User: What surface of the target does this nanobody cover?

Expert: The target is a bacterial lactoylglutathione lyase-like protein. The binder covers strands, a bit of helix and nearby loops, where aromatic and other nonpolar side chains lie among glutamates. All the structures and binding effects here are computed, and none is measured.

User: Here is the target: MRLLTALLAAALIAGCASNERTAPMATVGLVKIPVTDLAKAAAFYRESLGLKEEFAVVEYGWAQYETGAVPLCLYVPGKGGGNGVPGHCDSVHLVVENAAAFHDEVAKRCKSPVGAVMKSDDGGVFFEIRDPDGNTIKVMQRGK

And the starting nanobody: EVQLVESGGGLVQAGGSLRLSCVASGITLSLYFVAWYRQPPGNERDWVATILDDIKFYADSVKGRFTVSRDNAKNTLYLQMNSLEPEDTATYYCWDRLRRIWGQGTLVTVSS

Structure prediction before any mutation:
Amino acid sequence: MRLLTALLAAALIAGCASNERTAPMATVGLVKIPVTDLAKAAAFYRESLGLKEEFAVVEYGWAQYETGAVPLCLYVPGKGGGNGVPGHCDSVHLVVENAAAFHDEVAKRCKSPVGAVMKSDDGGVFFEIRDPDGNTIKVMQRGK
Amino acid sequence: EVQLVESGGGLVQAGGSLRLSCVASGITLSLYFVAWYRQPPGNERDWVATILDDIKFYADSVKGRFTVSRDNAKNTLYLQMNSLEPEDTATYYCWDRLRRIWGQGTLVTVSS
Repeated sequence: MRLLTALLAAALIAGCASNERTAPMATVGLVKIPVTDLAKAAAFYRESLGLKEEFAVVEYGWAQYETGAVPLCLYVPGKGGGNGVPGHCDSVHLVVENAAAFHDEVAKRCKSPVGAVMKSDDGGVFFEIRDPDGNTIKVMQRGK
Repeated sequence: EVQLVESGGGLVQAGGSLRLSCVASGITLSLYFVAWYRQPPGNERDWVATILDDIKFYADSVKGRFTVSRDNAKNTLYLQMNSLEPEDTATYYCWDRLRRIWGQGTLVTVSS
């Protein structure tokens, strides 16, 4: 009895007509990648990966990108953003509509090698790229 | 109905001060991803200040002159603007990043 188009109890159920799935108890607020030189790393994410930069504050050591509800962020360890090891982050995956096309555009802009486009037996398409510190970004094609 | 409404803009002489407000209705204003942007006449929207969690970030052009804050009881984001300069002339917008919604904007004109 989760939908009340009928019938959400109290206004909560009725007032939220289209959203009858319960909100998750927690959501991811941001992901952050440790970098050594914020300006250089920010240029890679903005120019090579083509991510829209929301803002960057080089003196503070923080940058933030428009990647939907969960921003991708960069931080310089020891400046308040965290204590990660630049070059050792491999936990961030980007999802794009067409991974091969995205790969080709990144390869035109990036001065360093971009990983080859791979296909899995399940038809997944992806590639990897490393930022200036060697952190790994995996770019994956959105499933149907 | 979910919306953000800015107010407090107006005409002010250089060196003056204004306080902008952004009141959220229909939602509780996000605690860790609220920002002020501005759009100077004929230009793109530029970042001004962000509250991220309990940390406040400022664009270099406003650092030391502007202060961003929020009042949870009033569901309101503020921008205190001091030592205003003609280049601060713009329409000022608040932005709730979590929901990716913009306010309607409030015009600030700084005359010399």

Both are numbered sequentially, with no antibody scheme. What happens with binder Phe33 to Leu, Phe57 to Arg and Leu98 to Phe?

Expert: Phe33 rests on target Leu30 and Pro71, and Phe57 on an aromatic patch of target Phe55, Val57, Tyr60 and Trp62. Leu98 has no consistent contact. The modelled interaction gets much weaker, and no reliable pose emerges. A charge in that nonpolar patch is a plausible cause, though the changes can't be separated.

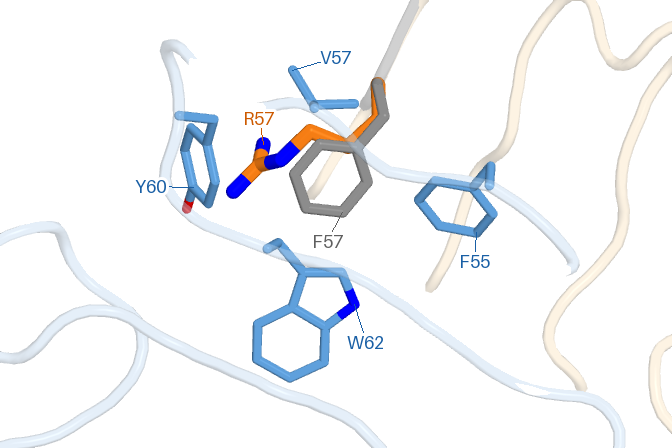
Phe57 to Arg, overlaid on the earlier pose by target Phe55, Val57, Tyr60 and Trp62, with the old side chain gray, the new orange and target residues blue. The close-ups each come from a single predicted structure, whose polar contacts are dashed; the text goes by what most predictions agree on, which may be fewer bonds.

User: What about Leu52 to Asn with Arg97 to Phe?

Expert: Leu52, in CDR2, touches target Trp62. Arg97, in CDR3, lies against target Pro71, forms a salt bridge with Glu54 and hydrogen-bonds to the backbone of Tyr65, Gly68 and Ala69. The calculation strongly disfavors this variant and can't place it confidently. Phenylalanine can make none of those polar bonds, and asparagine probably suits a tryptophan neighbor poorly.

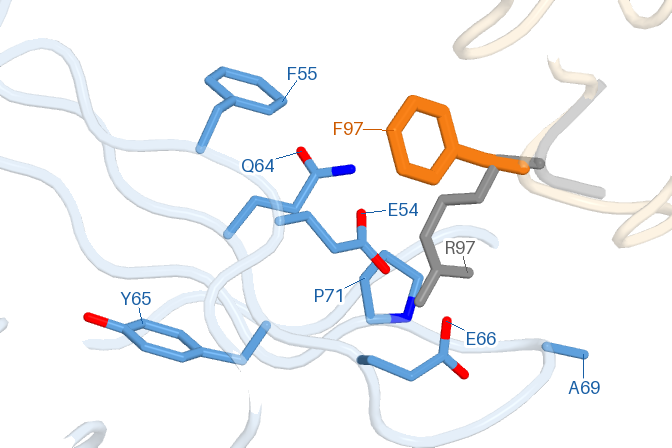
Arg97 to Phe, overlaid on the earlier pose near target Glu54, Tyr65, Ala69 and Pro71.

User: And Leu52 to Phe with Arg100 to Asn?

Expert: Leu52 sits on target Trp62, while Arg100 pairs with target Glu66 and leans on Gly68. This variant is less likely to bind, by the model, and its pose is uncertain. Losing the charge pair may matter, as may the extra bulk at 52.

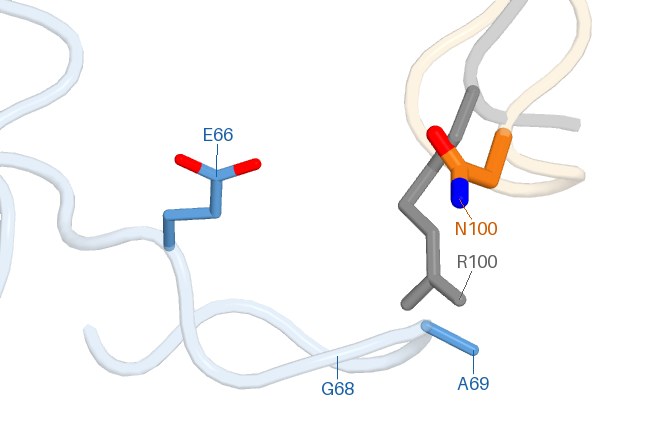
Arg100 to Asn near target Glu66, Gly68 and Ala69.

User: How do Phe57 to Tyr and Trp95 to Asn fare?

Expert: Phe57 occupies the aromatic patch, and Trp95 lies against target Glu54. These changes are expected to hurt badly, leaving no dependable pose. The added hydroxyl may fit the patch poorly, or the loss of the large tryptophan may unsettle CDR3.

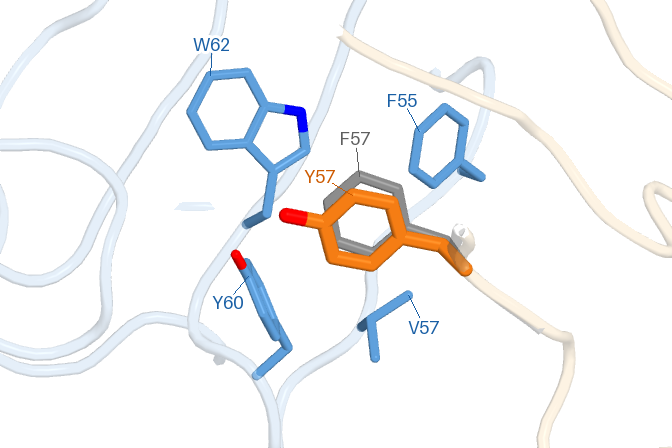
Phe57 to Tyr, overlaid on the earlier pose among target Phe55, Val57, Tyr60 and Trp62.

User: Suppose Ile55 goes to Met and Lys56 to Leu?

Expert: In CDR2, Ile55 touches target Tyr60, and Lys56 has no regular partner. The modelled interaction gets stronger, making this the best design so far. Met55 reaches both target Tyr60 and Trp62, and binder Leu52 picks up target Leu30. Methionine's longer, flexible chain plausibly fits the two rings better, though Leu56, still without a partner, could contribute indirectly.

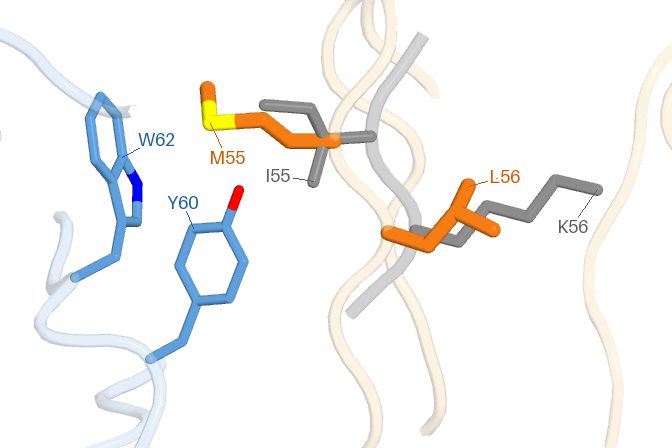
Ile55 to Met and Lys56 to Leu beside target Tyr60 and Trp62.

User: From there, what about Tyr32 to Trp and Val34 to Met?

Expert: Neither CDR1 residue holds a steady target contact in that design. The calculation favors the pair, so both join the best design so far. Trp32 settles against target Gly29, perhaps because a broad ring lies well on glycine's exposed backbone. Met34 makes no lasting contact, and its share is unknown.

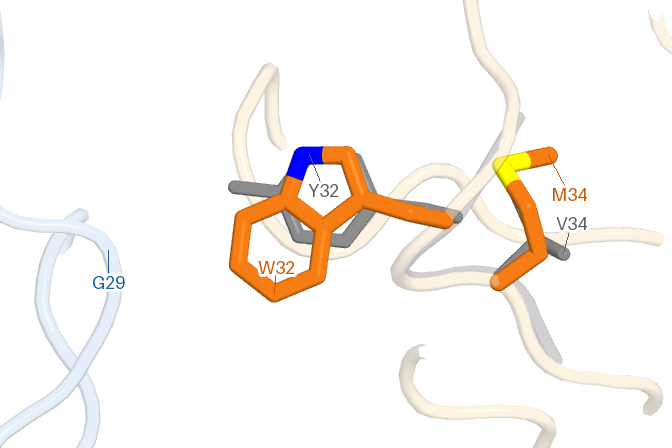
Tyr32 to Trp and Val34 to Met, with target Gly29.

User: What do Leu52 to Ile and Phe57 to Tyr do?

Expert: Leu52 now touches target Leu30 and Trp62, and Phe57 still fills the aromatic patch. By the model, binding becomes far less likely, with no trustworthy pose. Tyr57 has now appeared in two poor variants, which casts suspicion on its hydroxyl without isolating it.

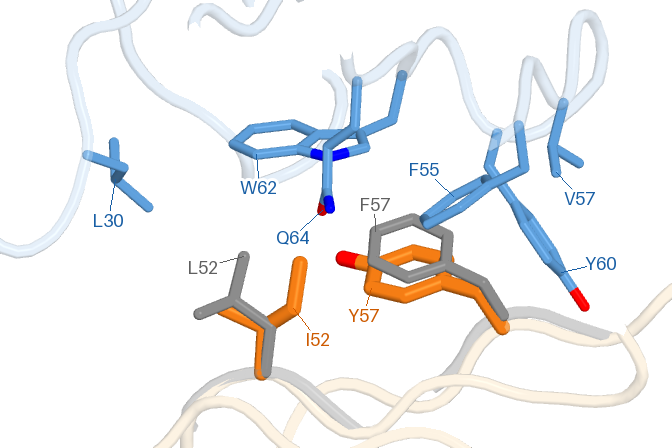
Phe57 to Tyr and Leu52 to Ile, overlaid on the earlier pose near target Leu30, Phe55, Tyr60 and Trp62.

User: And Trp32 to Lys with Arg100 to Ile?

Expert: Trp32 covers target Gly29. Arg100 pairs with target Glu66, and both touches Gly68 and hydrogen-bonds to its backbone. The modelled interaction weakens sharply, and the binder's position is unresolved. Lysine lacks the flat ring and isoleucine the polar tip, so either loss could be responsible.

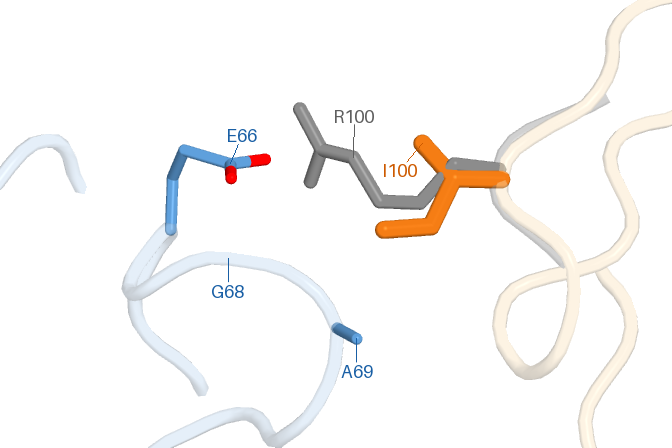
Arg100 to Ile, overlaid on the earlier pose by target Glu66, Gly68 and Ala69.

User: What about Thr50 to Ile with Leu52 to Met?

Expert: Thr50 meets target Phe55, and Leu52 meets target Leu30 and Trp62. The pair is heavily disfavored by the calculation. The pose shifts: Ile50 keeps target Phe55, Met52 touches Tyr60 and Trp62, and binder Tyr37 gains a hydrogen bond to the backbone of target Glu54. However, binder Trp32, Phe33 and Met55 lose target Gly29, Pro71 and Trp62, respectively. The new side chains may pry the binder out of its fit.

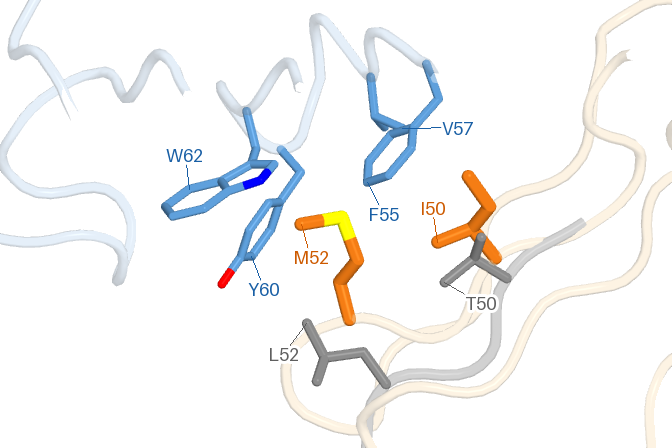
Leu52 to Met and Thr50 to Ile near target Phe55, Tyr60 and Trp62, with the old binder overlaid on the new pose.

User: How about Phe33 to Leu and Arg97 to Ser?

Expert: Phe33 now contacts target Gln64 and Pro71. Arg97 touches target Pro71 and bonds to Glu54 and the Gly68 backbone. This variant is much less likely to bind, by the model, which finds no convincing pose. Serine is short and uncharged, so it probably can't replace those bonds, and Leu33 may add to the loss.

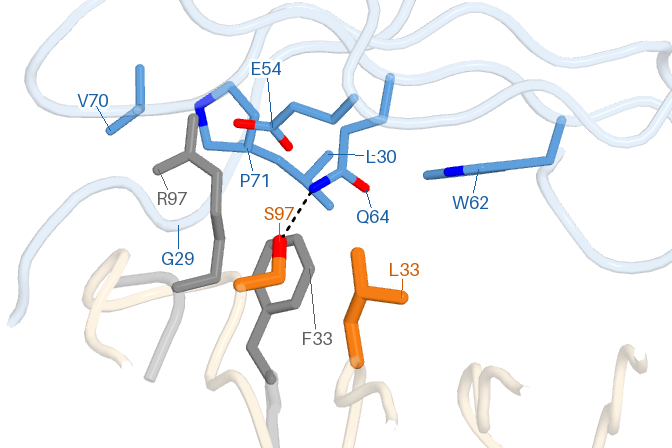
Arg97 to Ser and Phe33 to Leu near target Glu54, Gln64 and Pro71.

User: What of Phe57 to Trp, Tyr58 to Leu and Arg100 to Leu?

Expert: Phe57 sits in the aromatic patch, Tyr58 only grazes target Val57 and Tyr60, and Arg100 holds target Glu66 and Gly68. Together the changes are expected to hurt greatly, and no clear pose results. Tryptophan may crowd the patch, while leucine at 100 can't form a salt bridge.

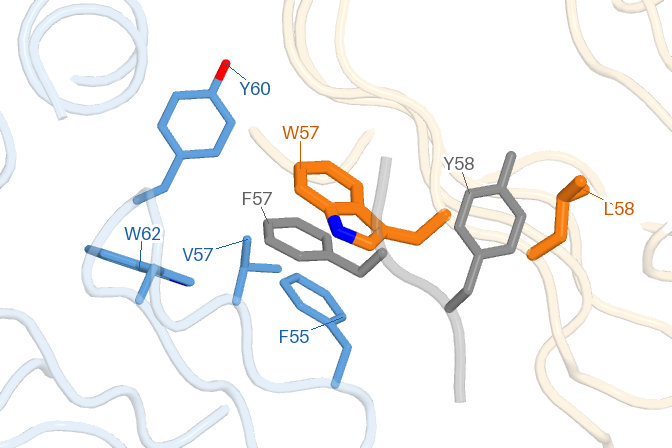
Phe57 to Trp and Tyr58 to Leu by target Phe55, Val57, Tyr60 and Trp62.

User: And Phe33 to Asn with Phe57 to Ser?

Expert: Phe33 lies on target Gln64 and Pro71, and Phe57 on the aromatic patch. The modelled interaction gets far weaker, with the placement uncertain. Small polar groups presumably leave bare the surface that both rings covered.

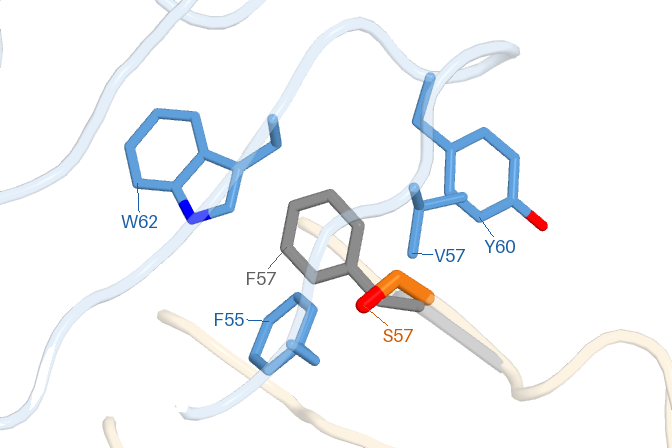
Phe57 to Ser, overlaid on the earlier pose amid target Phe55, Val57, Tyr60 and Trp62.

User: What follows from Trp32 to Pro and Asp53 to Gly?

Expert: Trp32 rests on target Gly29, while Asp53 in CDR2 has no stable contact. The calculation disfavors this variant by a wide margin. Neither new residue holds on to the target, binder Phe33 loses target Gln64 and Pro71, and binder Leu98 loses target Gly29. Proline's constrained backbone may distort CDR1, which would explain its neighbor's losses.

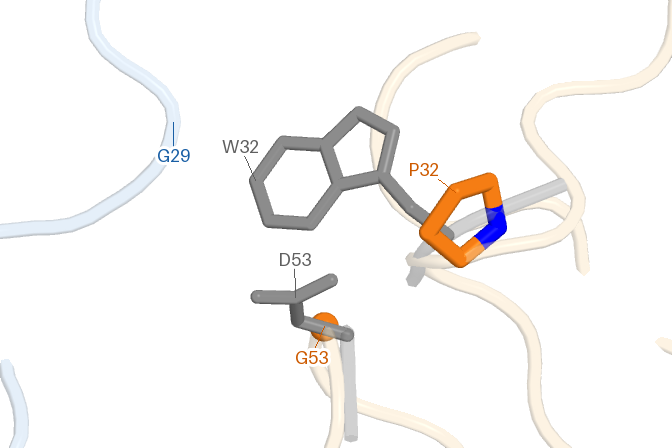
Trp32 to Pro and Asp53 to Gly, with target Gly29.

User: What about Leu52 to Phe and Arg100 to Phe?

Expert: Leu52 contacts target Leu30 and Trp62, and Arg100 engages target Glu66 and Gly68. Binding is far less likely, by the model, and no pose is credible. A ring at 100 gives up the polar bonds, and one at 52 may be too bulky.

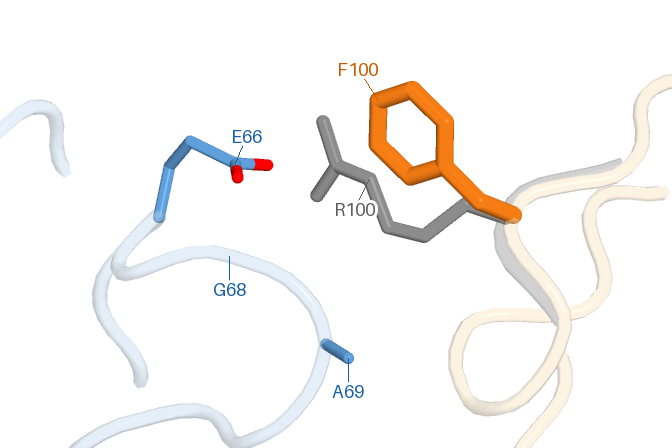
Arg100 to Phe, overlaid on the earlier pose near target Glu66, Gly68 and Ala69.

User: And Phe33 to Met, Leu52 to Ile and Asp53 to Gly?

Expert: Phe33 touches target Gln64 and Pro71, Leu52 touches target Leu30 and Trp62, and Asp53 has no steady partner. The set is expected to help and becomes the best design so far. Met33 lies on target Leu30 and Pro71, Ile52 keeps Trp62, and Gly53 has no regular contact. Flexible methionine may suit that nonpolar spot, but the contacts don't single out a cause. Ile52 and Gly53 are tolerated here, which points toward Tyr57 and Pro32 in their earlier pairings.

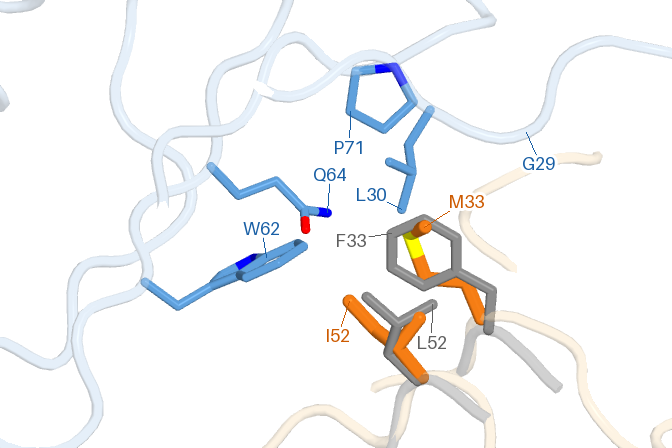
Phe33 to Met and Leu52 to Ile near target Leu30, Trp62, Gln64 and Pro71.

User: How do Trp95 to Arg and Arg100 to Ile fare?

Expert: Trp95 has no consistent contact in this design, and Arg100 bonds to target Glu66 and the Gly68 backbone. The modelled interaction gets weaker. Arg95 takes over the salt bridge with target Glu66, while Ile100 touches Ala69. Moving the charge apparently doesn't compensate, perhaps because the Gly68 hydrogen bond is gone.

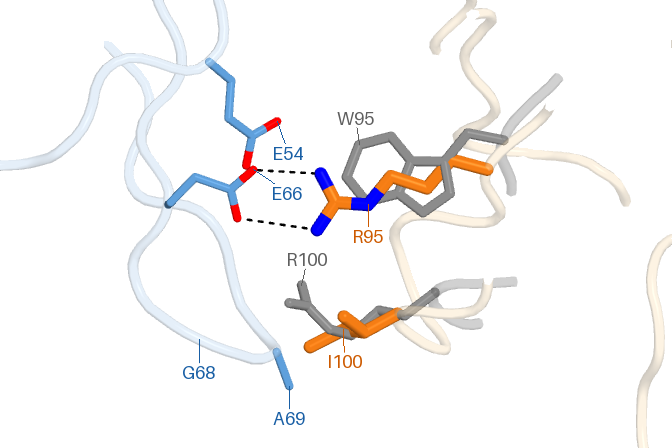
Arg100 to Ile and Trp95 to Arg near target Glu54, Glu66, Gly68 and Ala69.

User: Which design is best overall?

Expert: The one carrying Trp32, Met33, Met34, Ile52, Gly53, Met55 and Leu56. The calculation favors it strongly over the start, with moderate confidence in its interface.

Its sequence is: EVQLVESGGGLVQAGGSLRLSCVASGITLSLWMMAWYRQPPGNERDWVATIIGDMLFYADSVKGRFTVSRDNAKNTLYLQMNSLEPEDTATYYCWDRLRRIWGQGTLVTVSS

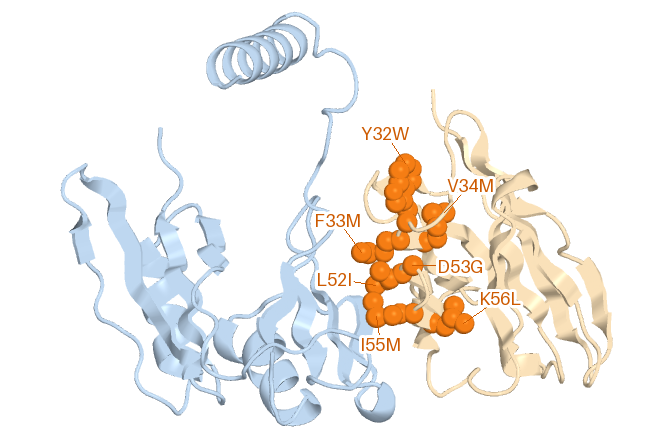
The final complex, with the target pale blue, the binder pale orange and side chains that differ from the start as orange spheres.

User: What does this target want from a binder?

Expert: The predictions favor nonpolar cover over target Phe55, Val57, Tyr60 and Trp62: phenylalanine at binder 57, methionine at 55 and leucine or isoleucine at 52, supported by Trp47 and Thr50. Binder Met33 covers target Leu30 and Pro71, and Leu98 meets Gly29. Tryptophan is favored at 32, although its contact doesn't persist in the final design.

On the polar side, they favor keeping binder Arg97 and Arg100, which pair with target Glu54 and Glu66 and bond to the backbone around Gly68. Binder Lys63 pairs with target Glu59, but is never varied.

Since every variant combines changes, individual blame is inferred. Still, the predictions argue against replacing Phe57, even with another aromatic, removing either arginine, putting phenylalanine or asparagine at 52, combining Ile50 with Met52, or placing proline or lysine at 32.